Scientist: The target is large ribosomal subunit protein uL29 from Nitrosococcus oceani: MMKVQELRTKTEDELRKELLELSRERFKLRMQMGTGQLVRNSELKRVRRSIARVKTVLTEKQQQAQ

The starting binder is an antibody Fv, numbered sequentially along each chain: VH: QVQLVQSGAEVKKPGSSVKVSCKASGGSLRNYIISWVRQAPGQGLEWMGWILSEIEKANYAQKFQGRVIITADESSNTAYMELNSLKSEDTAVYYCAKYYQNTDPETDRILFSGLDIWGQGTMVTVSS VL: DIVLTQTPLSLPVSLGDQASISCRSSQSLLNSNGDTYLHWYLQKPGQSPKLLIYKASNRASGVPDRFSGSGSGTDFTLKISRVEAEDLGVYFCSQNLPNQASTFGAGTKLELK

Folding the sequences together gives this model.
């Protein structure tokens, strides 16, 4: 998920669900790497960046609600 | 704290199969790797395989490849080890155990160390 | 598979003795992340194994400081500075190097003379 504009169209609840799904995906990749399975570094980086973007948009929505 | 409770002792005939269960409590099974280890009477420990249920991956020791099936049911929070085509040499105590896990701060990967929580063991006796 | 060779296979002691158990690996247990994937377990009679030492030298939770692990590469030692009755049983070394089948040493029985 690389599109900040698309994330901004989502509700806070939808973003929290997306964050949970991304967090589980990160955990899955971290476990695969720890067992010595081939995981592209780009996959972990992509997921970590997506998590950061979702968190940024969540913060924006919280600030706008003030 | 995670606990692992195994199914009860079983007596089996040669050529049959056994399926031992390992129920986790105090944590979700999909957060862990579960290993199966056996010990024949008066003998040492022998690793059979492990399962990482989150990615639906099992890995087996070469000796047991083709005879052992390790599975997990996330809805019941239970792992299973099935051993087929039993022989008298398969008489042993069978353990499930989970790895100690921590995070490598440099790479963000989860590291798996020794087996820190063990089930109580399940005696399987194969006799004619 | 990686072979772990323990010596001695039997270690008779008196209570209060210092005890030392060796584990040698057929190949290095040092991973590229800098960790050494060698662990020690104690199995008391009638019980499941208990983790004592992980990654060569780290004591597991609740393990007394009279237990210490050392070594690197292929040669490892478990030391008990003062043996107590509760320390009697069989000690196993084990490895779980990533991308390798896990293996155990044959065990060392610590027993009273």
């Amino acid at each position: 998920m690389m599109k900040v504009q698309e994330l901004r169209t989502k509700t806070e609840d939808e973003l929290r669900k997306e964050l949970l799904e991304l967090s589980r995906e990160r955990f899955k990749l971290r476990m695969q790497m720890g067992t010595g399975q081939l995981v592209r570094n780009s996959e972990l980086k992509r997921v970590r960046r997506s998590i950061a973007r979702v968190k940024t948009v969540l913060t924006e929505k919280q600030q706008q609600a003030q | 704290q995670v606990q692992l409770v195994q199914s009860g002792a079983e007596v089996k005939k040669p050529g049959s199969s056994v399926k031992v269960s390992c129920k986790a409590s105090g944590g979700s099974l999909r957060n862990y790797i579960i290993s199966w280890v056996r010990q024949a009477p008066g003998q040492g420990l022998e690793w059979m395989g492990w399962i990482l249920s989150e990615i639906e991956k099992a890995n087996y020791a070469q000796k047991f490849q083709g005879r052992v099936i390790i599975t997990a049911d996330e809805s019941s929070n239970t792992a299973y080890m099935e051993l087929n085509s039993l022989k008298s040499e398969d008489t042993a105590v069978y353990y499930c155990a989970k790895y100690y896990q921590n995070t490598d701060p440099e790479t963000d990967r989860i590291l798996f160390s020794g087996l820190d929580i063990w089930g109580q063991g399940t005696m399987v006796t194969v006799s004619s | 598979d990686i072979v772990l060779t323990q010596t001695p296979l039997s270690l008779p002691v008196s209570l209060g003795d210092q005890a030392s158990i060796s584990c040698r690996s057929s190949q290095s247990l040092l991973n590229s992340n800098g960790d050494t994937y060698l662990h020690w377990y104690l199995q008391k009679p009638g019980q499941s194994p208990k983790l004592l030492i992980y990654k060569a030298s780290n004591r597991a939770s609740g393990v007394p400081d009279r237990f210490s692990g050392s070594g690197s590469g292929t040669d490892f030692t478990l030391k008990i500075s003062r043996v107590e009755a509760e320390d009697l049983g069989v000690y196993f070394c084990s490895q779980n190097l990533p991308n390798q089948a896990s293996t155990f040493g044959a065990g060392t029985k610590l027993e009273l003379k």

Where do they meet?

Colleague: Mainly along a helical stretch of the target, where Phe27 and Met31 lie among the positively charged Arg24, Arg26, Lys28 and Arg30. The site continues through Gln32 to Thr35 into a loop at Gly36 and Gln37, with Leu44 and Arg48 nearby. All structures and outcomes here are predictions, with no measured affinities behind them.

Scientist: What happens with heavy-chain p.Trp50Ser/p.Phe112Lys?

Colleague: That design is far less likely to bind, by the model. Trp50 originally rests against target Thr35, and Phe112 against target Met31, Gly34 and Thr35. The variant cannot be placed reliably. Losing aromatic packing is a plausible cause, though neither replacement can be blamed alone.

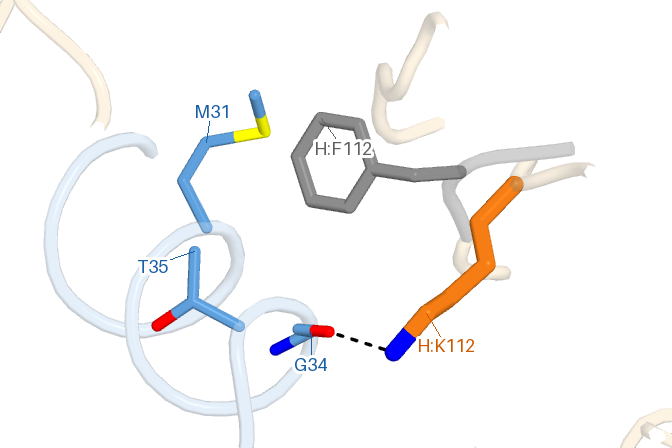
Heavy-chain p.Phe112Lys beside target Met31, Gly34 and Thr35, with the old side chain gray, the new one orange and the target blue. In every panel, a dashed line is a polar contact in that particular model; only those that persist from model to model count as bonds in the text.

Scientist: And heavy-chain p.Leu52Ile, in CDR-H2?

Colleague: It is predicted to be harmless, with no clear gain. Either side chain touches target Met31. Contacts elsewhere come and go, with heavy-chain Asn31 losing its hydrogen bond to target Arg24. The starting design remains the current lead.

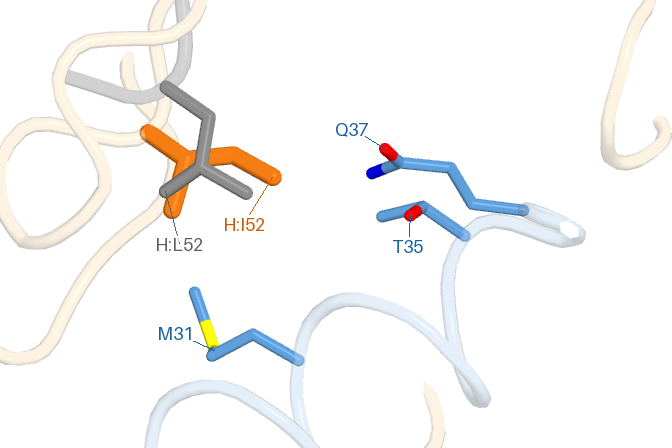
Heavy-chain p.Leu52Ile with target Met31, Thr35 and Gln37.

Scientist: What about heavy-chain p.Leu52Tyr?

Colleague: The model makes binding less likely. Leucine sits against target Met31, and a larger ring may crowd that spot, but there is no dependable structure to confirm it.

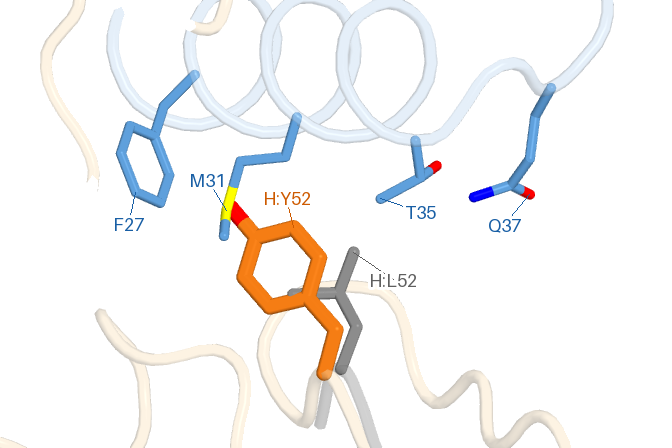
Heavy-chain p.Leu52Tyr laid onto the earlier pose, near target Phe27, Met31, Thr35 and Gln37.

Scientist: How does heavy-chain p.Tyr32Val/p.Ile55Thr fare?

Colleague: The pair is predicted to be harmful. Tyr32 only grazes target Met31, while Ile55 lies against target Lys28 and Gln32. The new arrangement is uncertain. Threonine may offer too little nonpolar surface, or the tyrosine may have been supporting CDR-H1.

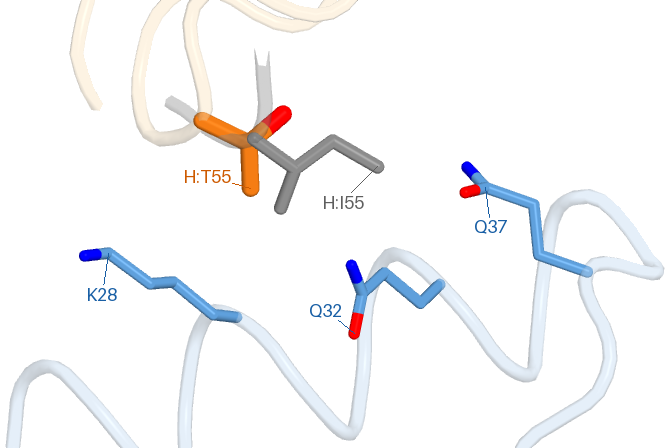
Heavy-chain p.Ile55Thr with target Lys28, Gln32 and Gln37.

Scientist: What does heavy-chain p.Arg109Met do in CDR-H3?

Colleague: It is predicted to be helpful, and this design becomes the current lead. Both side chains lie against target Met33 and Gly34. Methionine probably suits that uncharged patch better, and it removes a positive charge near an arginine-rich surface. The gain comes despite heavy-chain Glu54 losing its packing against target Arg24.

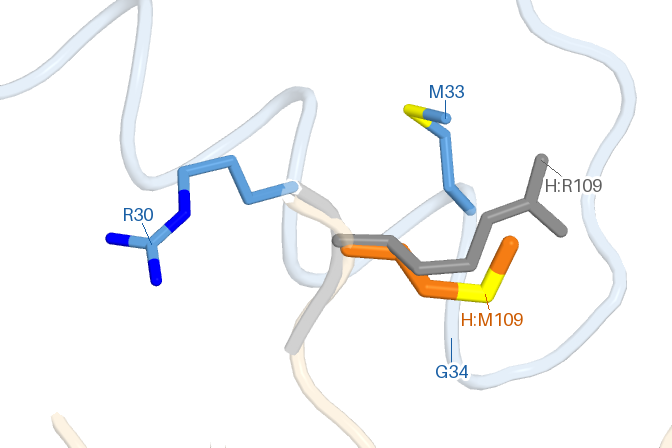
Heavy-chain p.Arg109Met with target Arg30, Met33 and Gly34.

Scientist: Suppose heavy-chain p.Ile33Leu is added.

Colleague: Binding becomes more likely, by the model, so Leu33 joins Met109 in the current lead. Isoleucine at this CDR-H1 position scarcely reaches target Thr35, whereas leucine settles against it. Branching farther from the backbone seems to improve the fit, although a salt bridge between heavy-chain Asp108 and target Arg48 is lost.

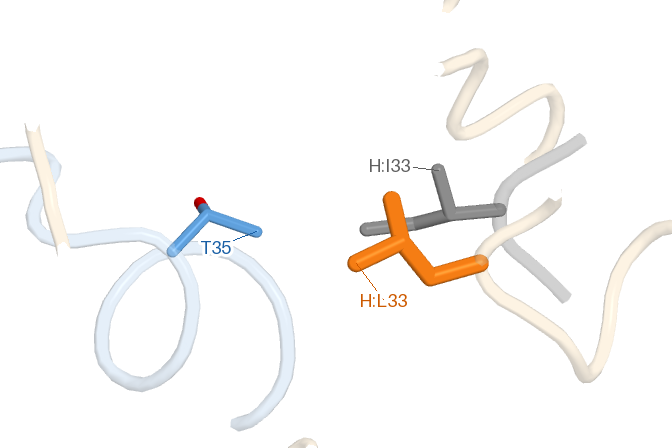
Heavy-chain p.Ile33Leu with target Thr35.

Scientist: How about heavy-chain p.Phe112Tyr?

Colleague: The design is about as likely to bind, by the model. The ring still covers target Gly34 and Thr35, but exchanges packing against target Met31 for a hydrogen bond to its backbone. That bond may only repay the cost of taking a hydroxyl out of water. Phe112 stays.

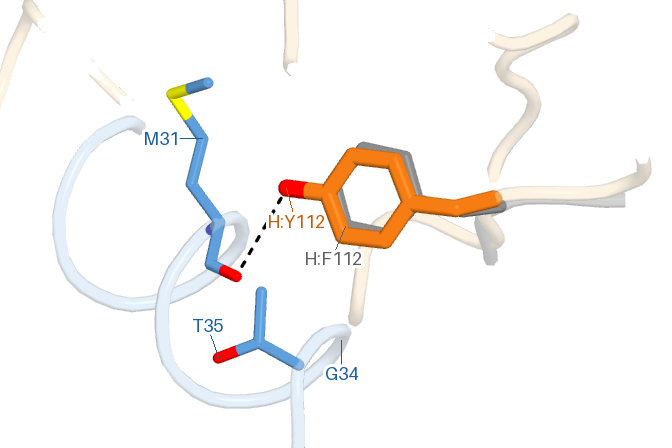
Heavy-chain p.Phe112Tyr with target Met31, Gly34 and Thr35.

Scientist: And heavy-chain p.Glu54Gln, in CDR-H2?

Colleague: It is harmless in the prediction, but is not carried forward. In the current lead, glutamate touches target Arg24, Phe27, Lys28 and Met31 and forms a salt bridge with that arginine. Glutamine keeps only the Phe27 contact, while heavy-chain Asp108 regains its bridge to target Arg48. Either the changes offset each other or the charge at 54 contributes little.

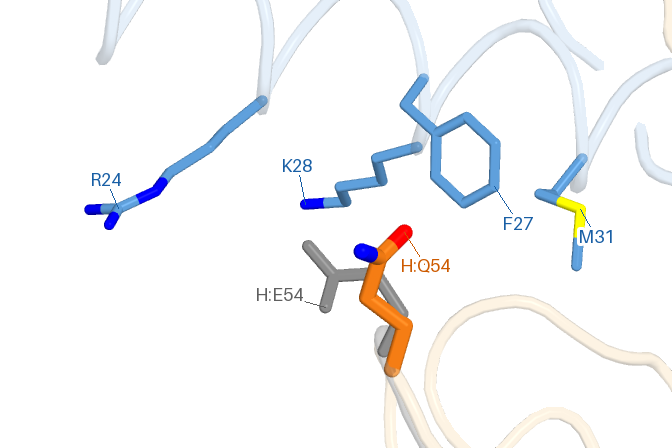
Heavy-chain p.Glu54Gln with target Arg24, Phe27, Lys28 and Met31.

Scientist: What comes of heavy-chain p.Leu52Ile/p.Glu54Ile?

Colleague: Together they are predicted to be helpful, and both enter the current lead. Position 52 now reaches target Gln32 and Thr35 as well as Met31. Ile54 gives up the salt bridge and the Met31 contact, but lies against target Arg24, Phe27 and Lys28, whose carbon chains and ring can suit a nonpolar neighbour. Heavy-chain framework residue Glu74 now pairs with target Arg24, and heavy-chain Lys57 hydrogen-bonds to target Gln37. Ile52 alone was neutral in an earlier background, so the gain may come from Ile54 or from the combination.

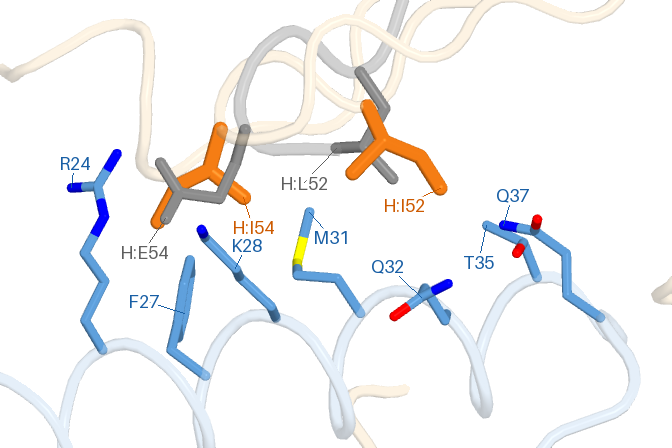
Heavy-chain p.Leu52Ile/p.Glu54Ile with target Arg24, Phe27, Lys28, Met31, Gln32, Thr35 and Gln37.

Scientist: What is the effect of heavy-chain p.Ile110Asp?

Colleague: By the model, binding is much less likely. Ile110 nestles against target Phe27, Arg30 and Met31, and its backbone hydrogen-bonds to that arginine's backbone. No trustworthy pose emerges for aspartate. Burying a charge on this largely nonpolar patch is probably costly, even with arginines close by.

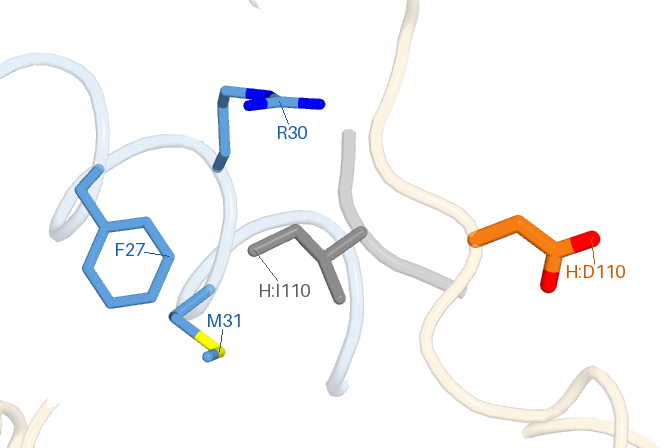
Heavy-chain p.Ile110Asp with target Phe27, Arg30 and Met31.

Scientist: And heavy-chain p.Asp108Trp, in the same loop?

Colleague: That replacement is predicted to be harmful. Aspartate forms salt bridges with target Arg26, Arg30 and Arg48 and also touches target Leu44. Tryptophan retains only a backbone hydrogen bond to target Arg30, suggesting that bulk cannot stand in for negative charge in this arginine cluster.

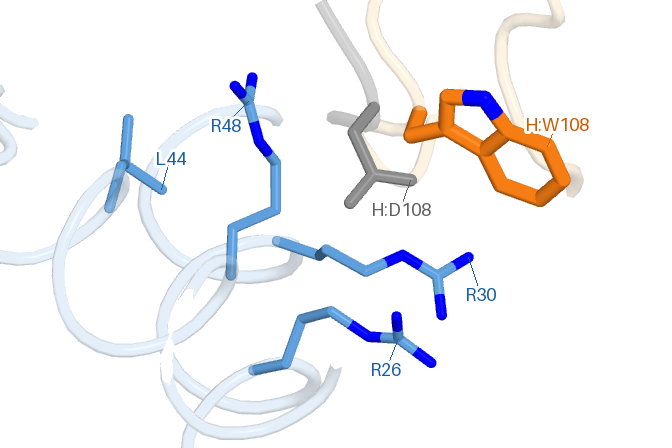
Heavy-chain p.Asp108Trp with target Arg26, Arg30, Leu44 and Arg48.

Scientist: How does light-chain p.Asn99Gln compare?

Colleague: The modelled likelihood of binding hardly moves. This CDR-L3 asparagine makes a backbone-to-backbone hydrogen bond with target Thr35, while glutamine bonds to the backbone of target Gly36. Both rest against that glycine, so it looks like an even trade, and Asn99 is retained.

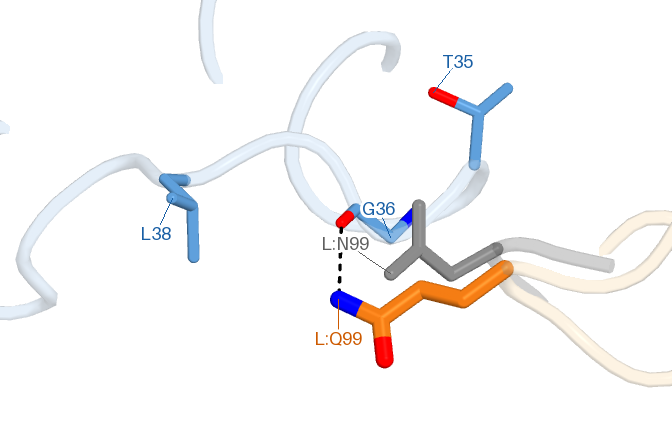
Light-chain p.Asn99Gln with target Thr35, Gly36 and Leu38.

Scientist: What about heavy-chain p.Thr107Ile/p.Asp108Ser?

Colleague: This pair is predicted to be very harmful. Thr107 only brushes target Met33 and Leu44, whereas Asp108 engages the arginine cluster. The variant's contacts are unresolved. Losing the charge is a likely contributor, as with tryptophan, but the share due to Ile107 is unknown.

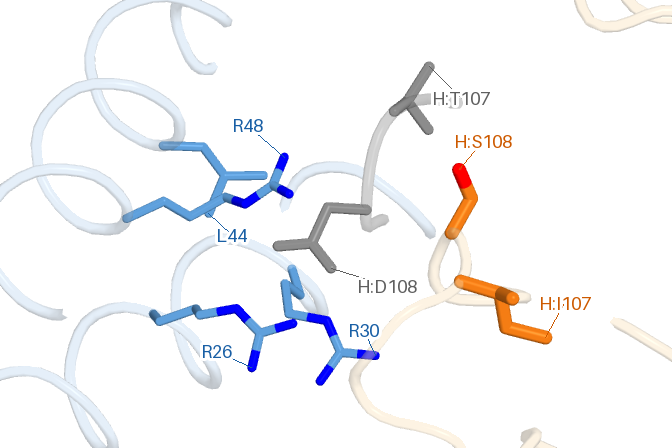
Heavy-chain p.Thr107Ile/p.Asp108Ser laid onto the earlier pose, near target Arg26, Arg30, Leu44 and Arg48.

Scientist: And heavy-chain p.Arg30Val, in CDR-H1?

Colleague: The prediction is harmless, leaving the current lead unchanged. The binder's arginine sits near the similarly charged target Arg24, while valine just skims target Phe27. Removing the charge brings no clear benefit, so any repulsion is probably weak.

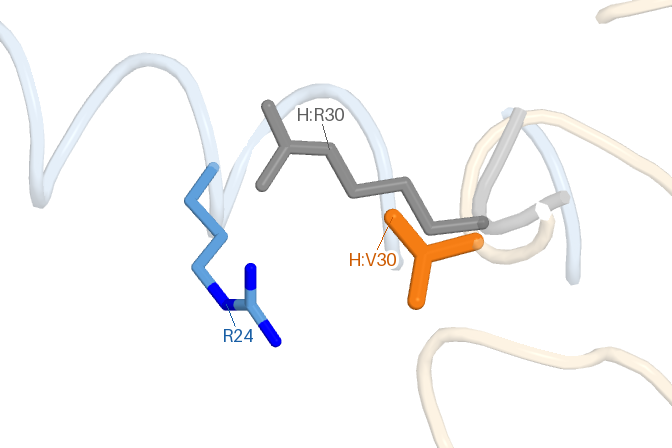
Heavy-chain p.Arg30Val with target Arg24.

Scientist: What if heavy-chain p.Lys57Phe is combined with light-chain p.Asn99Thr?

Colleague: The model finds that design far less likely to bind. Beforehand, Lys57 hydrogen-bonds to target Gln37, and Asn99 meets target Thr35 and Gly36. Afterwards the placement is too uncertain to read. The hold on the target's loop may be disrupted by either replacement or by both.

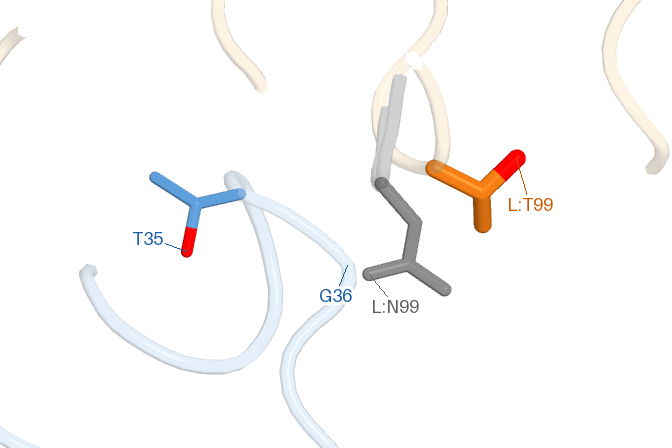
Light-chain p.Asn99Thr laid onto the earlier pose, near target Thr35 and Gly36.

Scientist: How does heavy-chain p.Arg30Lys/p.Ile110Val do?

Colleague: It is predicted to be harmless, without displacing the current lead. Lysine keeps a positive charge near target Arg24. Val110 loses the contact with target Phe27, but preserves the backbone hydrogen bond and the packing against target Arg30 and Met31. A smaller nonpolar residue apparently suffices there.

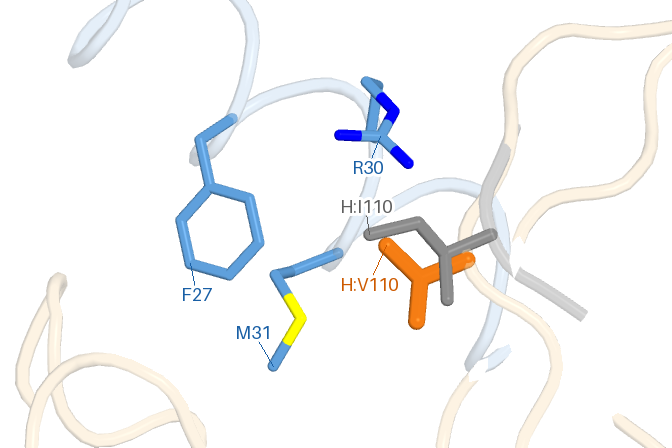
Heavy-chain p.Ile110Val with target Phe27, Arg30 and Met31.

Scientist: Which design comes out best overall?

Colleague: The one carrying heavy-chain p.Ile33Leu/p.Leu52Ile/p.Glu54Ile/p.Arg109Met. By the model, it is far more likely to bind than the starting design, with moderate confidence in its interface. Its sequence is: VH: QVQLVQSGAEVKKPGSSVKVSCKASGGSLRNYLISWVRQAPGQGLEWMGWIISIIEKANYAQKFQGRVIITADESSNTAYMELNSLKSEDTAVYYCAKYYQNTDPETDMILFSGLDIWGQGTMVTVSS VL: DIVLTQTPLSLPVSLGDQASISCRSSQSLLNSNGDTYLHWYLQKPGQSPKLLIYKASNRASGVPDRFSGSGSGTDFTLKISRVEAEDLGVYFCSQNLPNQASTFGAGTKLELK

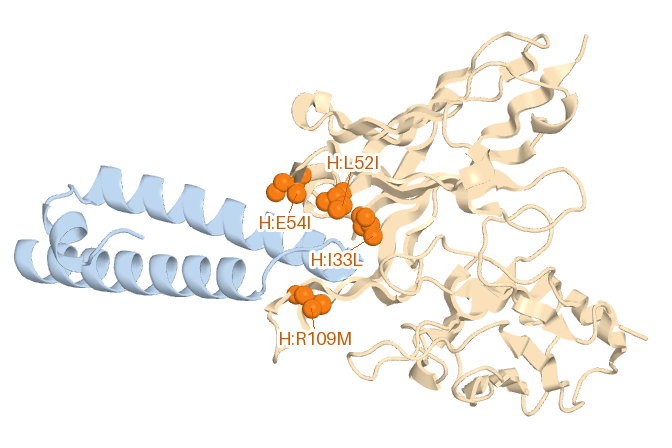
The whole final complex, with the target pale blue, the binder pale orange and side chains that differ from the start as orange spheres.

Scientist: So what does this target want from a binder?

Colleague: The predictions favor nonpolar packing along the helix from target Phe27 to Thr35. On the heavy chain, that means leucine at 33, isoleucines at 52, 54 and 55, methionine at 109, isoleucine or valine at 110, and aromatic rings at 50 and 112. The evidence for 50 and 55 comes only from paired replacements.

Around that core, they favor heavy-chain Asp108 facing target Arg26, Arg30 and Arg48. More tentatively, they favor hydrogen bonds around the target's loop from heavy-chain Lys57 and from asparagine or glutamine at light-chain 99. Heavy-chain 30 tolerates varied side chains.

On the heavy chain, they argue against tyrosine at 52, aspartate at 110, removing both aromatic rings, and giving up the charge at 108. Although the site is positively charged, an acidic side chain appears useful where it meets the arginines' charged tips, and nonpolar ones are favored against the helix face.